Shaping a nanobody against the ribosome-associated inhibitor RaiA

The target was RaiA, a ribosome-associated translation inhibitor from the Patescibacteria group, and the sequence used may cover only one domain. The binder was a nanobody, numbered here sequentially along its chain. All structures and binding outcomes below came from computation, and none was measured.

Target sequence: MKLESIKYTGIESSPALNEYVEEKIATLSKYVENFGTPRDIRVELEKTTHHHQTGPFFRAEANINIPGHFFRAEQTADDIYDAIDMLKNDLERQLSDYSDKLRTKKRDGGQEMKNMLNYDESVGE

Starting nanobody: QVQLVESGGGLVQAGGSLRLSCAASGFTVSTANMYWYRQAPGKEREWVAAIQKSHGYTEYADSVKGRFTISRDNAKNTVYLQMNSLKPEDTAVYYCYVKLSGDYWGQGTQVTVSA

Co-folded model of the target and the binder:
Amino acid sequence: MKLESIKYTGIESSPALNEYVEEKIATLSKYVENFGTPRDIRVELEKTTHHHQTGPFFRAEANINIPGHFFRAEQTADDIYDAIDMLKNDLERQLSDYSDKLRTKKRDGGQEMKNMLNYDESVGE
Amino acid sequence: QVQLVESGGGLVQAGGSLRLSCAASGFTVSTANMYWYRQAPGKEREWVAAIQKSHGYTEYADSVKGRFTISRDNAKNTVYLQMNSLKPEDTAVYYCYVKLSGDYWGQGTQVTVSA
């Protein structure tokens, strides 16, 4: 999975932030290995205007397109690195759940095909 | 007990510099996001600068960006605000702030910038 872009809104980009996002996104590659062609992920990092009492908040958003499916996550925190960590954890959960769903679907589909063949033989008598 | 004590305020001419200190006790400054706020007479308290627990990431209000620098010294458990190129508009009481299980504010230190 390749990082296509990081969009910064209200935040100056930095090598440290770019590197941190790349590092966290790279940990997700193992969950998309079986989805065919590697897909790009787009990330947005935004400083949002919130309560005057606690200072700025940060929104981290990611979008991943794979063949036949689309993943989106959005997380907000008062620490930009926390927002990125939470974003990665959310995406990891979504990708893992989808991978499990596909693995279960393949297993059940194979069993279902076997049952259909047996049933057809039974009915053909 | 969590306690924040600001110091380093005073009277300074426009264009001058001051360094504020926020000595913390009852928690380790590197484990929390630390903030400076200020309140001018007759105005609402406003955020000035933040330094995050992670990676020392810093952010500034637009009005002070390029002139103020927030930093911390983990060995002294202290956060600093270096204020350069001071303007009369920077006149305010400056507060150190941290959010842990609750909201903790220092008592404030007065900064007065004369024309």
């Amino acid at each position: 999975m390749k990082l296509e872009s990081i969009k910064y809104t209200g935040i100056e980009s930095s090598p440290a932030l770019n590197e941190y996002v790349e590092e966290k996104i790279a940990t997700l590659s193992k969950y998309v290995e079986n989805f065919g062609t590697p897909r790009d992920i787009r990330v947005e990092l935004e400083k949002t205007t919130h309560h005057h009492q606690t200072g700025p908040f940060f929104r981290a958003e990611a979008n991943i397109n794979i063949p036949g499916h689309f993943f989106r996550a959005e997380q907000t925190a008062d620490d930009i690195y926390d927002a990125i960590d939470m974003l990665k954890n959310d995406l990891e959960r979504q990708l893992s759940d989808y991978s499990d769903k596909l693995r279960t679907k393949k297993r059940d589909g194979g069993q279902e095909m076997k049952n259909m063949l047996n049933y057809d033989e039974s009915v053909g008598e | 007990q969590v306690q924040l004590v600001e110091s380093g305020g005073g009277l300074v001419q426009a264009g001058g510099s001051l360094r504020l200190s926020c000595a913390a006790s009852g928690f380790t400054v590197s484990t929390a996001n630390m903030y400076w706020y200020r309140q001018a007479p007759g105005k609402e308290r406003e955020w000035v600068a933040a330094i995050q627990k992670s990676h020392g990431y810093t952010e500034y209000a637009d009005s002070v960006k390029g002139r103020f620098t927030i930093s911390r010294d983990n060995a002294k458990n202290t956060v600093y605000l270096q204020m350069n190129s001071l303007k009369p508009e920077d006149t305010a009481v400056y507060y150190c702030y941290v959010k842990l299980s609750g909201d903790y504010w220092g008592q404030g230190t007065q900064v007065t910038v004369s024309a």

The site on RaiA combined a loop from His52 to Pro56, an acidic patch of Asp78, Asp79 and Asp82, and a nonpolar surface of Leu17, Tyr20, Phe58, Ile80 and Tyr81, with Lys47 nearby. Every swap was made in the nanobody, and each mutant was compared with the parent, the best design up to that point.

The first mutant changed histidine 55 to phenylalanine in CDR2, where the histidine lay against the target's Tyr20 and Tyr81. It scored far below the parent. No reliable pose emerged, and the original contacts offered no explanation, since phenylalanine ordinarily suits aromatic neighbors.

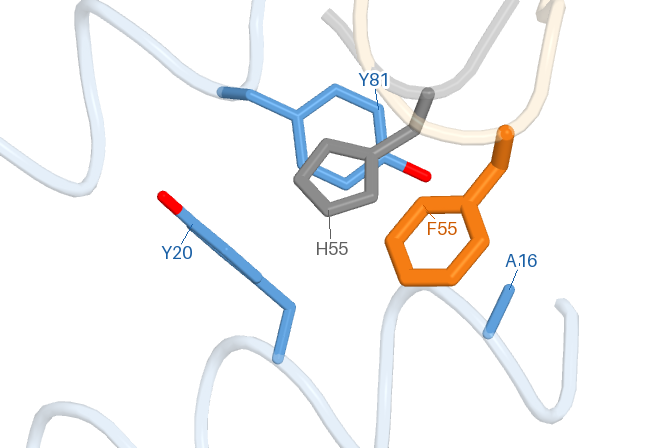
Histidine 55 (gray) to phenylalanine (orange), with the target's Ala16, Tyr20 and Tyr81 in blue. Throughout, dashed lines are the polar contacts of just the one model drawn; the description keeps to bonds found in a majority of the models.

Next came glutamine 52 to methionine, also in CDR2. The glutamine rested on the target's Asp79 and hydrogen-bonded to the Ile80 backbone. The swap was predicted to be beneficial, and this mutant became the parent. Methionine gave up the hydrogen bond but kept Asp79 and reached Phe58, suggesting that nonpolar packing was worth more here.

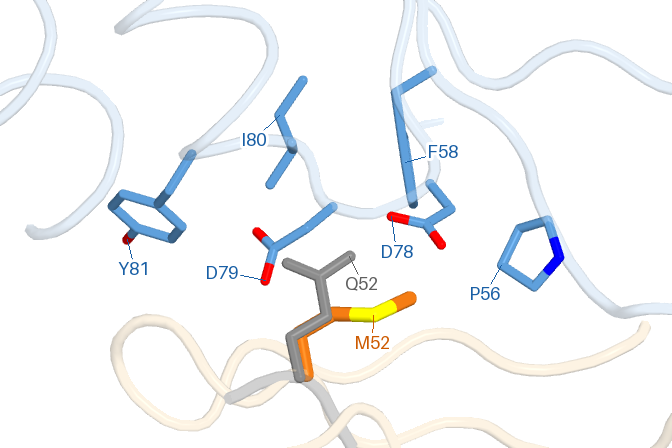
Glutamine 52 to methionine, near the target's Phe58, Asp79 and Ile80.

Three swaps followed together: alanine 50 to valine, methionine 52 to leucine and, in CDR3, lysine 99 to arginine. The alanine touched the target's Pro56 and the methionine Phe58 and Asp79, while the lysine had no lasting partner. The mutant ranked higher, and all three were carried forward. Valine stayed on Pro56, leucine lay against Asp79, and arginine formed a salt bridge with Asp78. That new charge pair was a plausible contributor, though no swap was isolated.

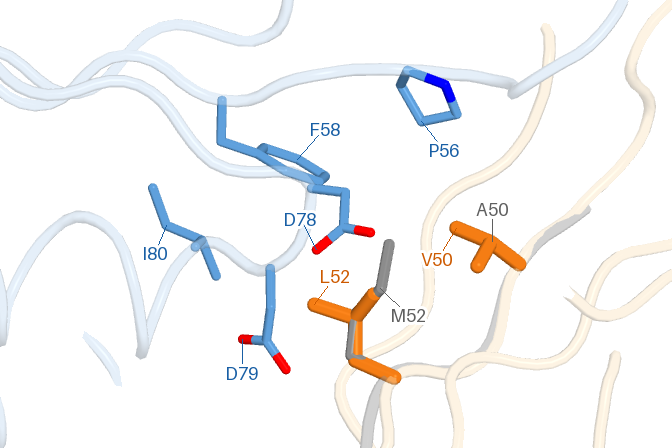
Methionine 52 to leucine and alanine 50 to valine, with the target's Pro56, Phe58 and Asp79.

Histidine 55 to phenylalanine was tried on this parent, where the histidine still met the target's Tyr20 and Tyr81. The swap was predicted to be neutral and was not kept. Phenylalanine touched the same two tyrosines, so its earlier effect seemed to depend on the surrounding sequence.

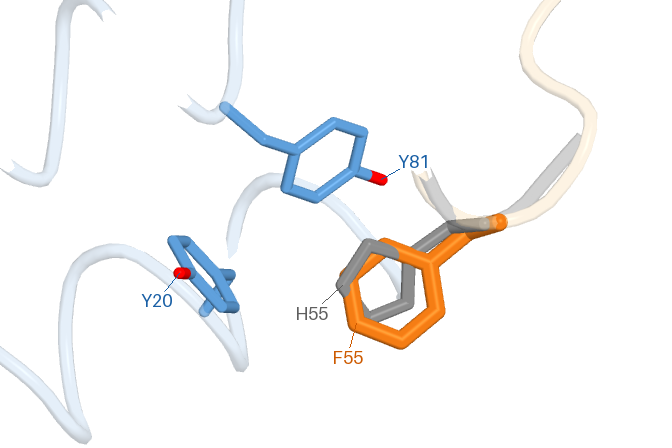
Histidine 55 to phenylalanine, beside the target's Tyr20 and Tyr81.

Another mutant combined asparagine 33 to tyrosine in CDR1, serine 54 to lysine and arginine 99 to isoleucine. On the target, the asparagine hydrogen-bonded to the Asp78 backbone, the serine bonded to Asp79 and touched Tyr81, and the arginine paired with Asp78. A much weaker binder was expected. The model could not place it with confidence, perhaps because three partners of the acidic patch had changed at once.

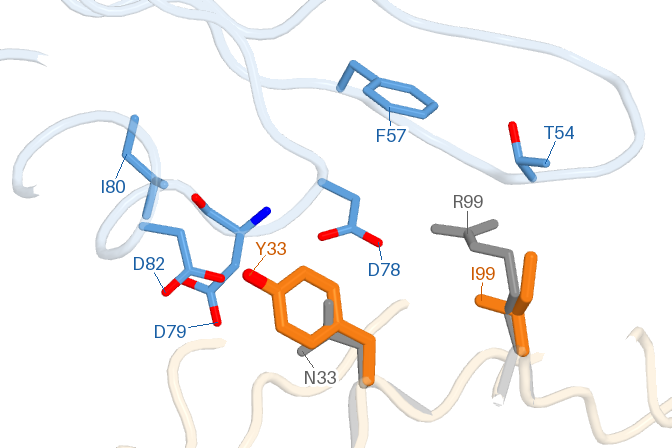
Asparagine 33 to tyrosine and arginine 99 to isoleucine, laid onto the parent's pose near the target's Asp78 and Asp79.

Histidine 55 to phenylalanine, against the target's Tyr20 and Tyr81, was then paired with tyrosine 97 to arginine in CDR3. That tyrosine only grazed the target's Gln53. The pair ranked far lower. Phenylalanine kept both tyrosines and added Ala16, but arginine found no stable partner. The nanobody's Tyr35 also lost the target's Gly55, and its Tyr37 lost Gln53. Since Phe55 alone had been neutral, the likely cause lay at position 97, where tyrosine may have supported its neighbors.

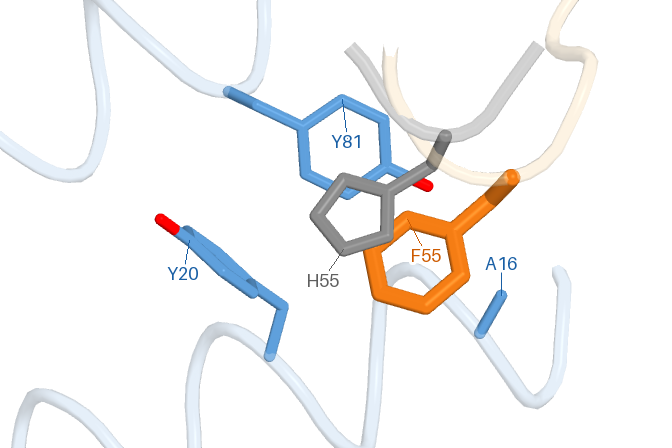
Histidine 55 to phenylalanine, with the target's Ala16, Tyr20 and Tyr81.

Lysine 53 to threonine came with serine 54 to glycine. The lysine formed salt bridges with the target's Asp79 and Asp82, and the serine engaged Asp79 and Tyr81. Together they were predicted to be strongly deleterious. No convincing complex formed, which fitted the removal of both a positive charge and a hydroxyl from beside the aspartates.

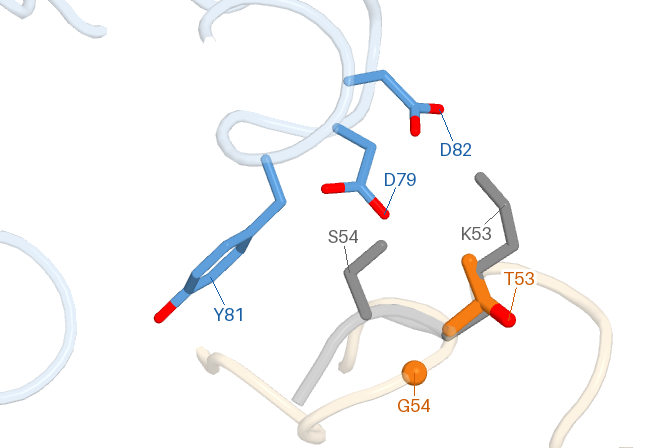
Serine 54 to glycine and lysine 53 to threonine, overlaid on the parent's pose by the target's Asp79, Tyr81 and Asp82.

Tyrosine 35 to alanine, in CDR1, replaced a ring that sat on the target's Gly55. This single swap scored far below the parent. Alanine made no persistent contact. Glycine leaves its backbone exposed for a flat ring to cover, and a methyl group was probably too short to reach it.

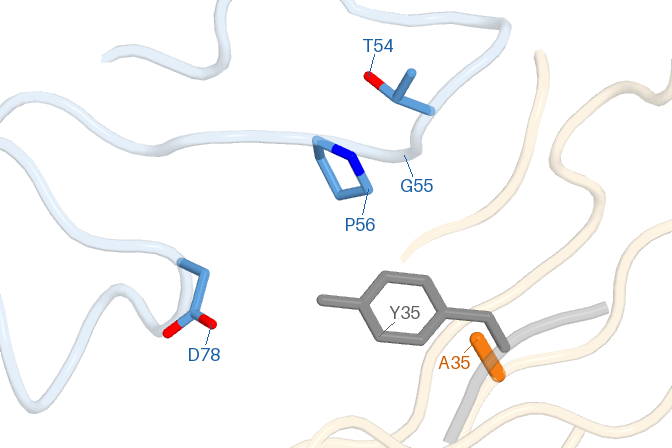
Tyrosine 35 to alanine, near the target's Thr54, Gly55 and Pro56.

Tyrosine 57 to leucine in CDR2 was combined with tyrosine 97 to valine. The former tyrosine touched the target's Leu17, Phe58, Ile80 and Tyr81, and the latter brushed Gln53. The mutant was expected to be a weaker binder. Leucine retained only Leu17, and valine had no regular partner. The nanobody's Tyr35 and Tyr37 lost the same loop contacts as with Arg97, again hinting at a supporting role for Tyr97, although leucine may have shared the blame.

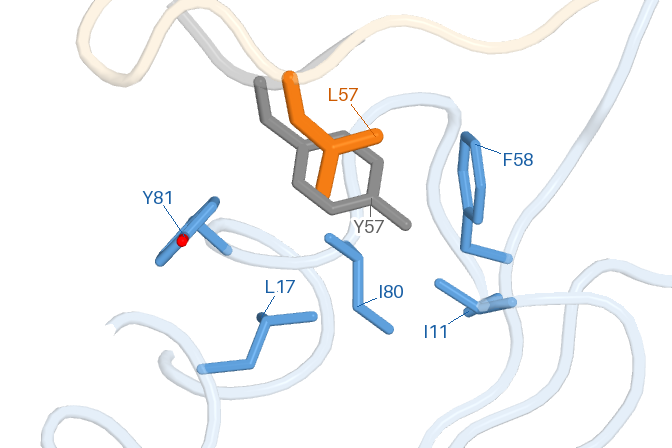
Tyrosine 57 to leucine, with the target's Leu17, Phe58, Ile80 and Tyr81.

Tyrosine 57 to phenylalanine, on that same nonpolar surface, was tested with glutamate 59 to tryptophan. The glutamate lay against the target's Phe58 and formed a salt bridge with Lys47. This mutant ranked much lower, and its placement was uncertain. Trading a charge pair for a bulky ring seemed the harsher change, but the two were not separated.

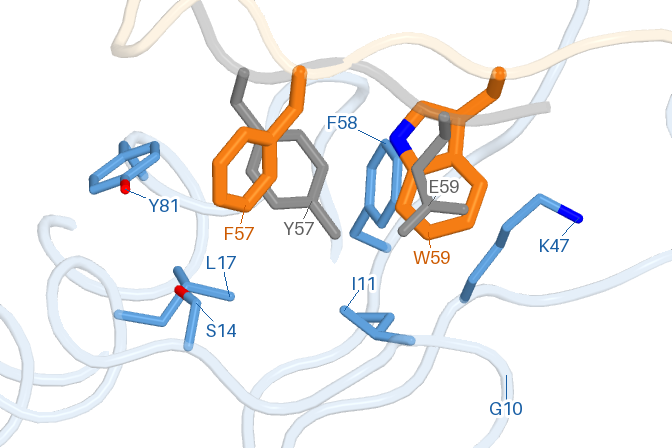
Glutamate 59 to tryptophan and tyrosine 57 to phenylalanine, near the target's Leu17, Lys47, Phe58 and Tyr81.

Tyrosine 35 to glutamine, lysine 53 to methionine and tyrosine 57 to phenylalanine then altered the contacts with the target's Gly55, its Asp79 and Asp82, and its nonpolar surface, respectively. The trio was predicted to be highly deleterious. There was no dependable pose. Losing either the ring at 35 or the charge at 53 might have sufficed, leaving the effect of Phe57 unresolved.

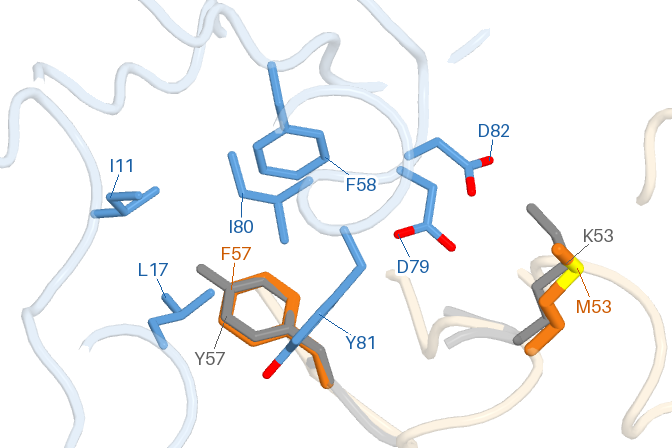
Tyrosine 57 to phenylalanine and lysine 53 to methionine, placed on the parent's pose near the target's Phe58, Asp79, Tyr81 and Asp82.

Tyrosine 35 to phenylalanine and valine 50 to leucine changed the residues resting on the target's Gly55 and Pro56. Their score fell far below the parent's. Although both swaps were conservative, no clear binding mode remained. The hydroxyl may have mattered, or leucine may have crowded the proline.

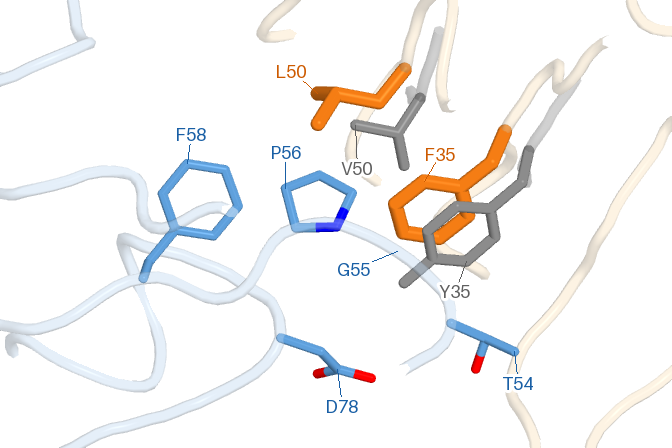
Tyrosine 35 to phenylalanine and valine 50 to leucine, beside the target's Gly55 and Pro56.

Histidine 55 to leucine and arginine 99 to tryptophan replaced the ring against the target's Tyr20 and Tyr81 and the charge paired with Asp78. The mutant was expected to bind much more weakly. It could not be docked reliably, possibly because leucine offered no aromatic face and tryptophan no salt bridge.

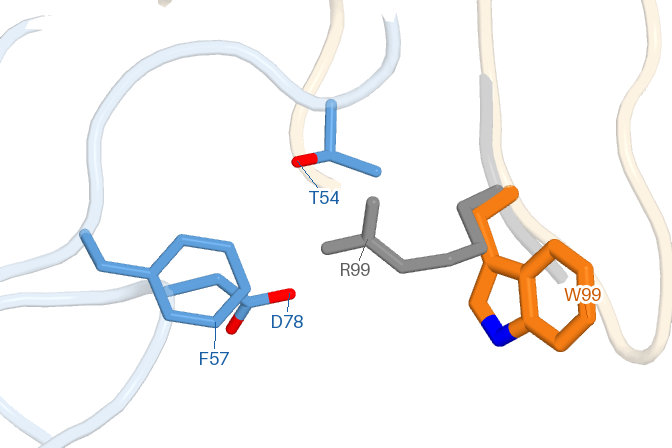
Arginine 99 to tryptophan, superimposed on the parent's pose near the target's Thr54, Phe57 and Asp78.

Asparagine 33 to lysine was paired with tyrosine 97 to phenylalanine. The asparagine bonded to the target's Asp78 backbone, and the tyrosine skimmed Gln53. This pair ranked far below the parent, with no trustworthy pose. A positive charge near the aspartates was evidently not enough, perhaps because the backbone bond needed a short side chain, or because position 97 needed its hydroxyl.

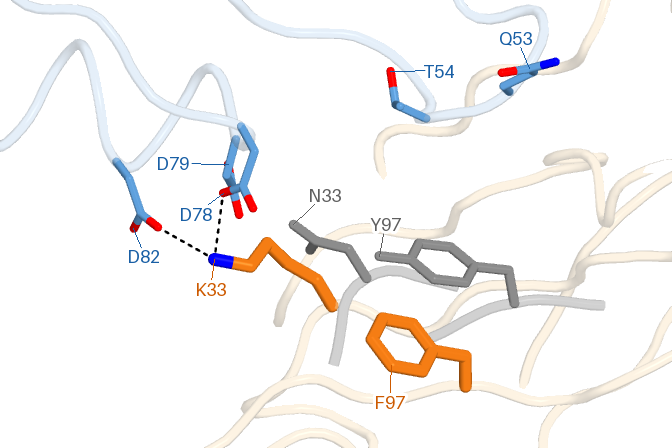
Asparagine 33 to lysine and tyrosine 97 to phenylalanine, with the target's Gln53, Asp78 and Asp79.

Histidine 55 to phenylalanine was next combined with tyrosine 57 to histidine. The old histidine touched the target's Tyr20 and Tyr81, and the old tyrosine Leu17, Phe58, Ile80 and Tyr81. The mutant scored above the parent and replaced it. Phenylalanine held both tyrosines, while the new histidine touched only Tyr81. As Phe55 alone had been neutral, the gain probably came from His57 or from the pairing. The reduced contacts did not explain it.

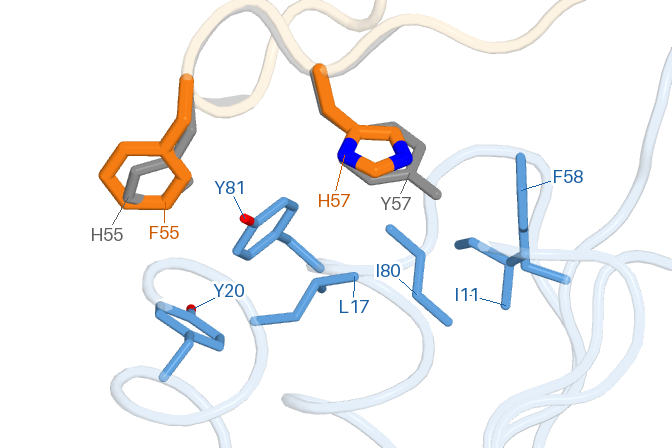
Tyrosine 57 to histidine and histidine 55 to phenylalanine, near the target's Leu17, Tyr20, Phe58 and Tyr81.

Leucine 52 to phenylalanine, lysine 53 to arginine and glutamate 59 to phenylalanine were made together. On the target, the leucine touched Phe58 and Asp79, the lysine paired with Asp79 and Asp82, and the glutamate paired with Lys47 while touching Ile11 and Phe58. The combination was predicted to be severely deleterious. No pose could be trusted. Arginine preserved the charge, so added bulk or the missing Lys47 salt bridge seemed likelier causes.

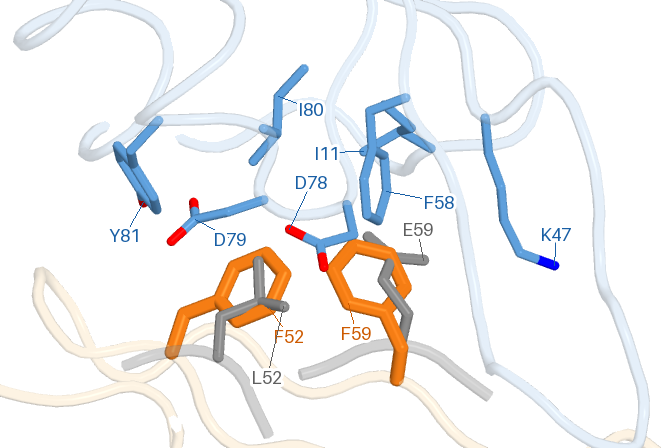
Leucine 52 to phenylalanine and glutamate 59 to phenylalanine, with the target's Lys47, Phe58 and Asp79.

The best design overall therefore differed from the start by Val50, Leu52, Phe55, His57 and Arg99. It ranked far higher than the starting nanobody, and its interface was modelled with confidence.

Final nanobody: QVQLVESGGGLVQAGGSLRLSCAASGFTVSTANMYWYRQAPGKEREWVAVILKSFGHTEYADSVKGRFTISRDNAKNTVYLQMNSLKPEDTAVYYCYVRLSGDYWGQGTQVTVSA

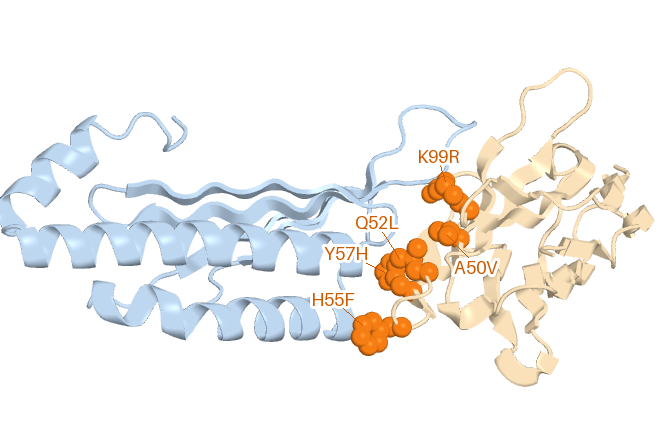
The final complex, with the target in pale blue, the nanobody in pale orange and the changed side chains as orange spheres.

The predictions favored a binder that met RaiA's charges with complementary side chains: Lys53 for the target's Asp79 and Asp82, Arg99 for Asp78, and Glu59 for Lys47. The nanobody's small, polar Asn33 and Ser54 added hydrogen bonds to Asp78 and Asp79. Modest nonpolar residues suited positions 50 and 52, against the target's Pro56 and Phe58, and Phe55 with His57 was the preferred pair beside its Tyr81. The nanobody's Tyr37 and Trp47 held the target's loop around Gly55, and Tyr35 and Tyr97 seemed worth keeping despite their sparse direct contacts. The predictions argued against shrinking Tyr35, replacing Tyr97, removing the salt bridges, or putting large rings at 33, 52, 59 or 99, though most of these warnings rested on swaps made in combination.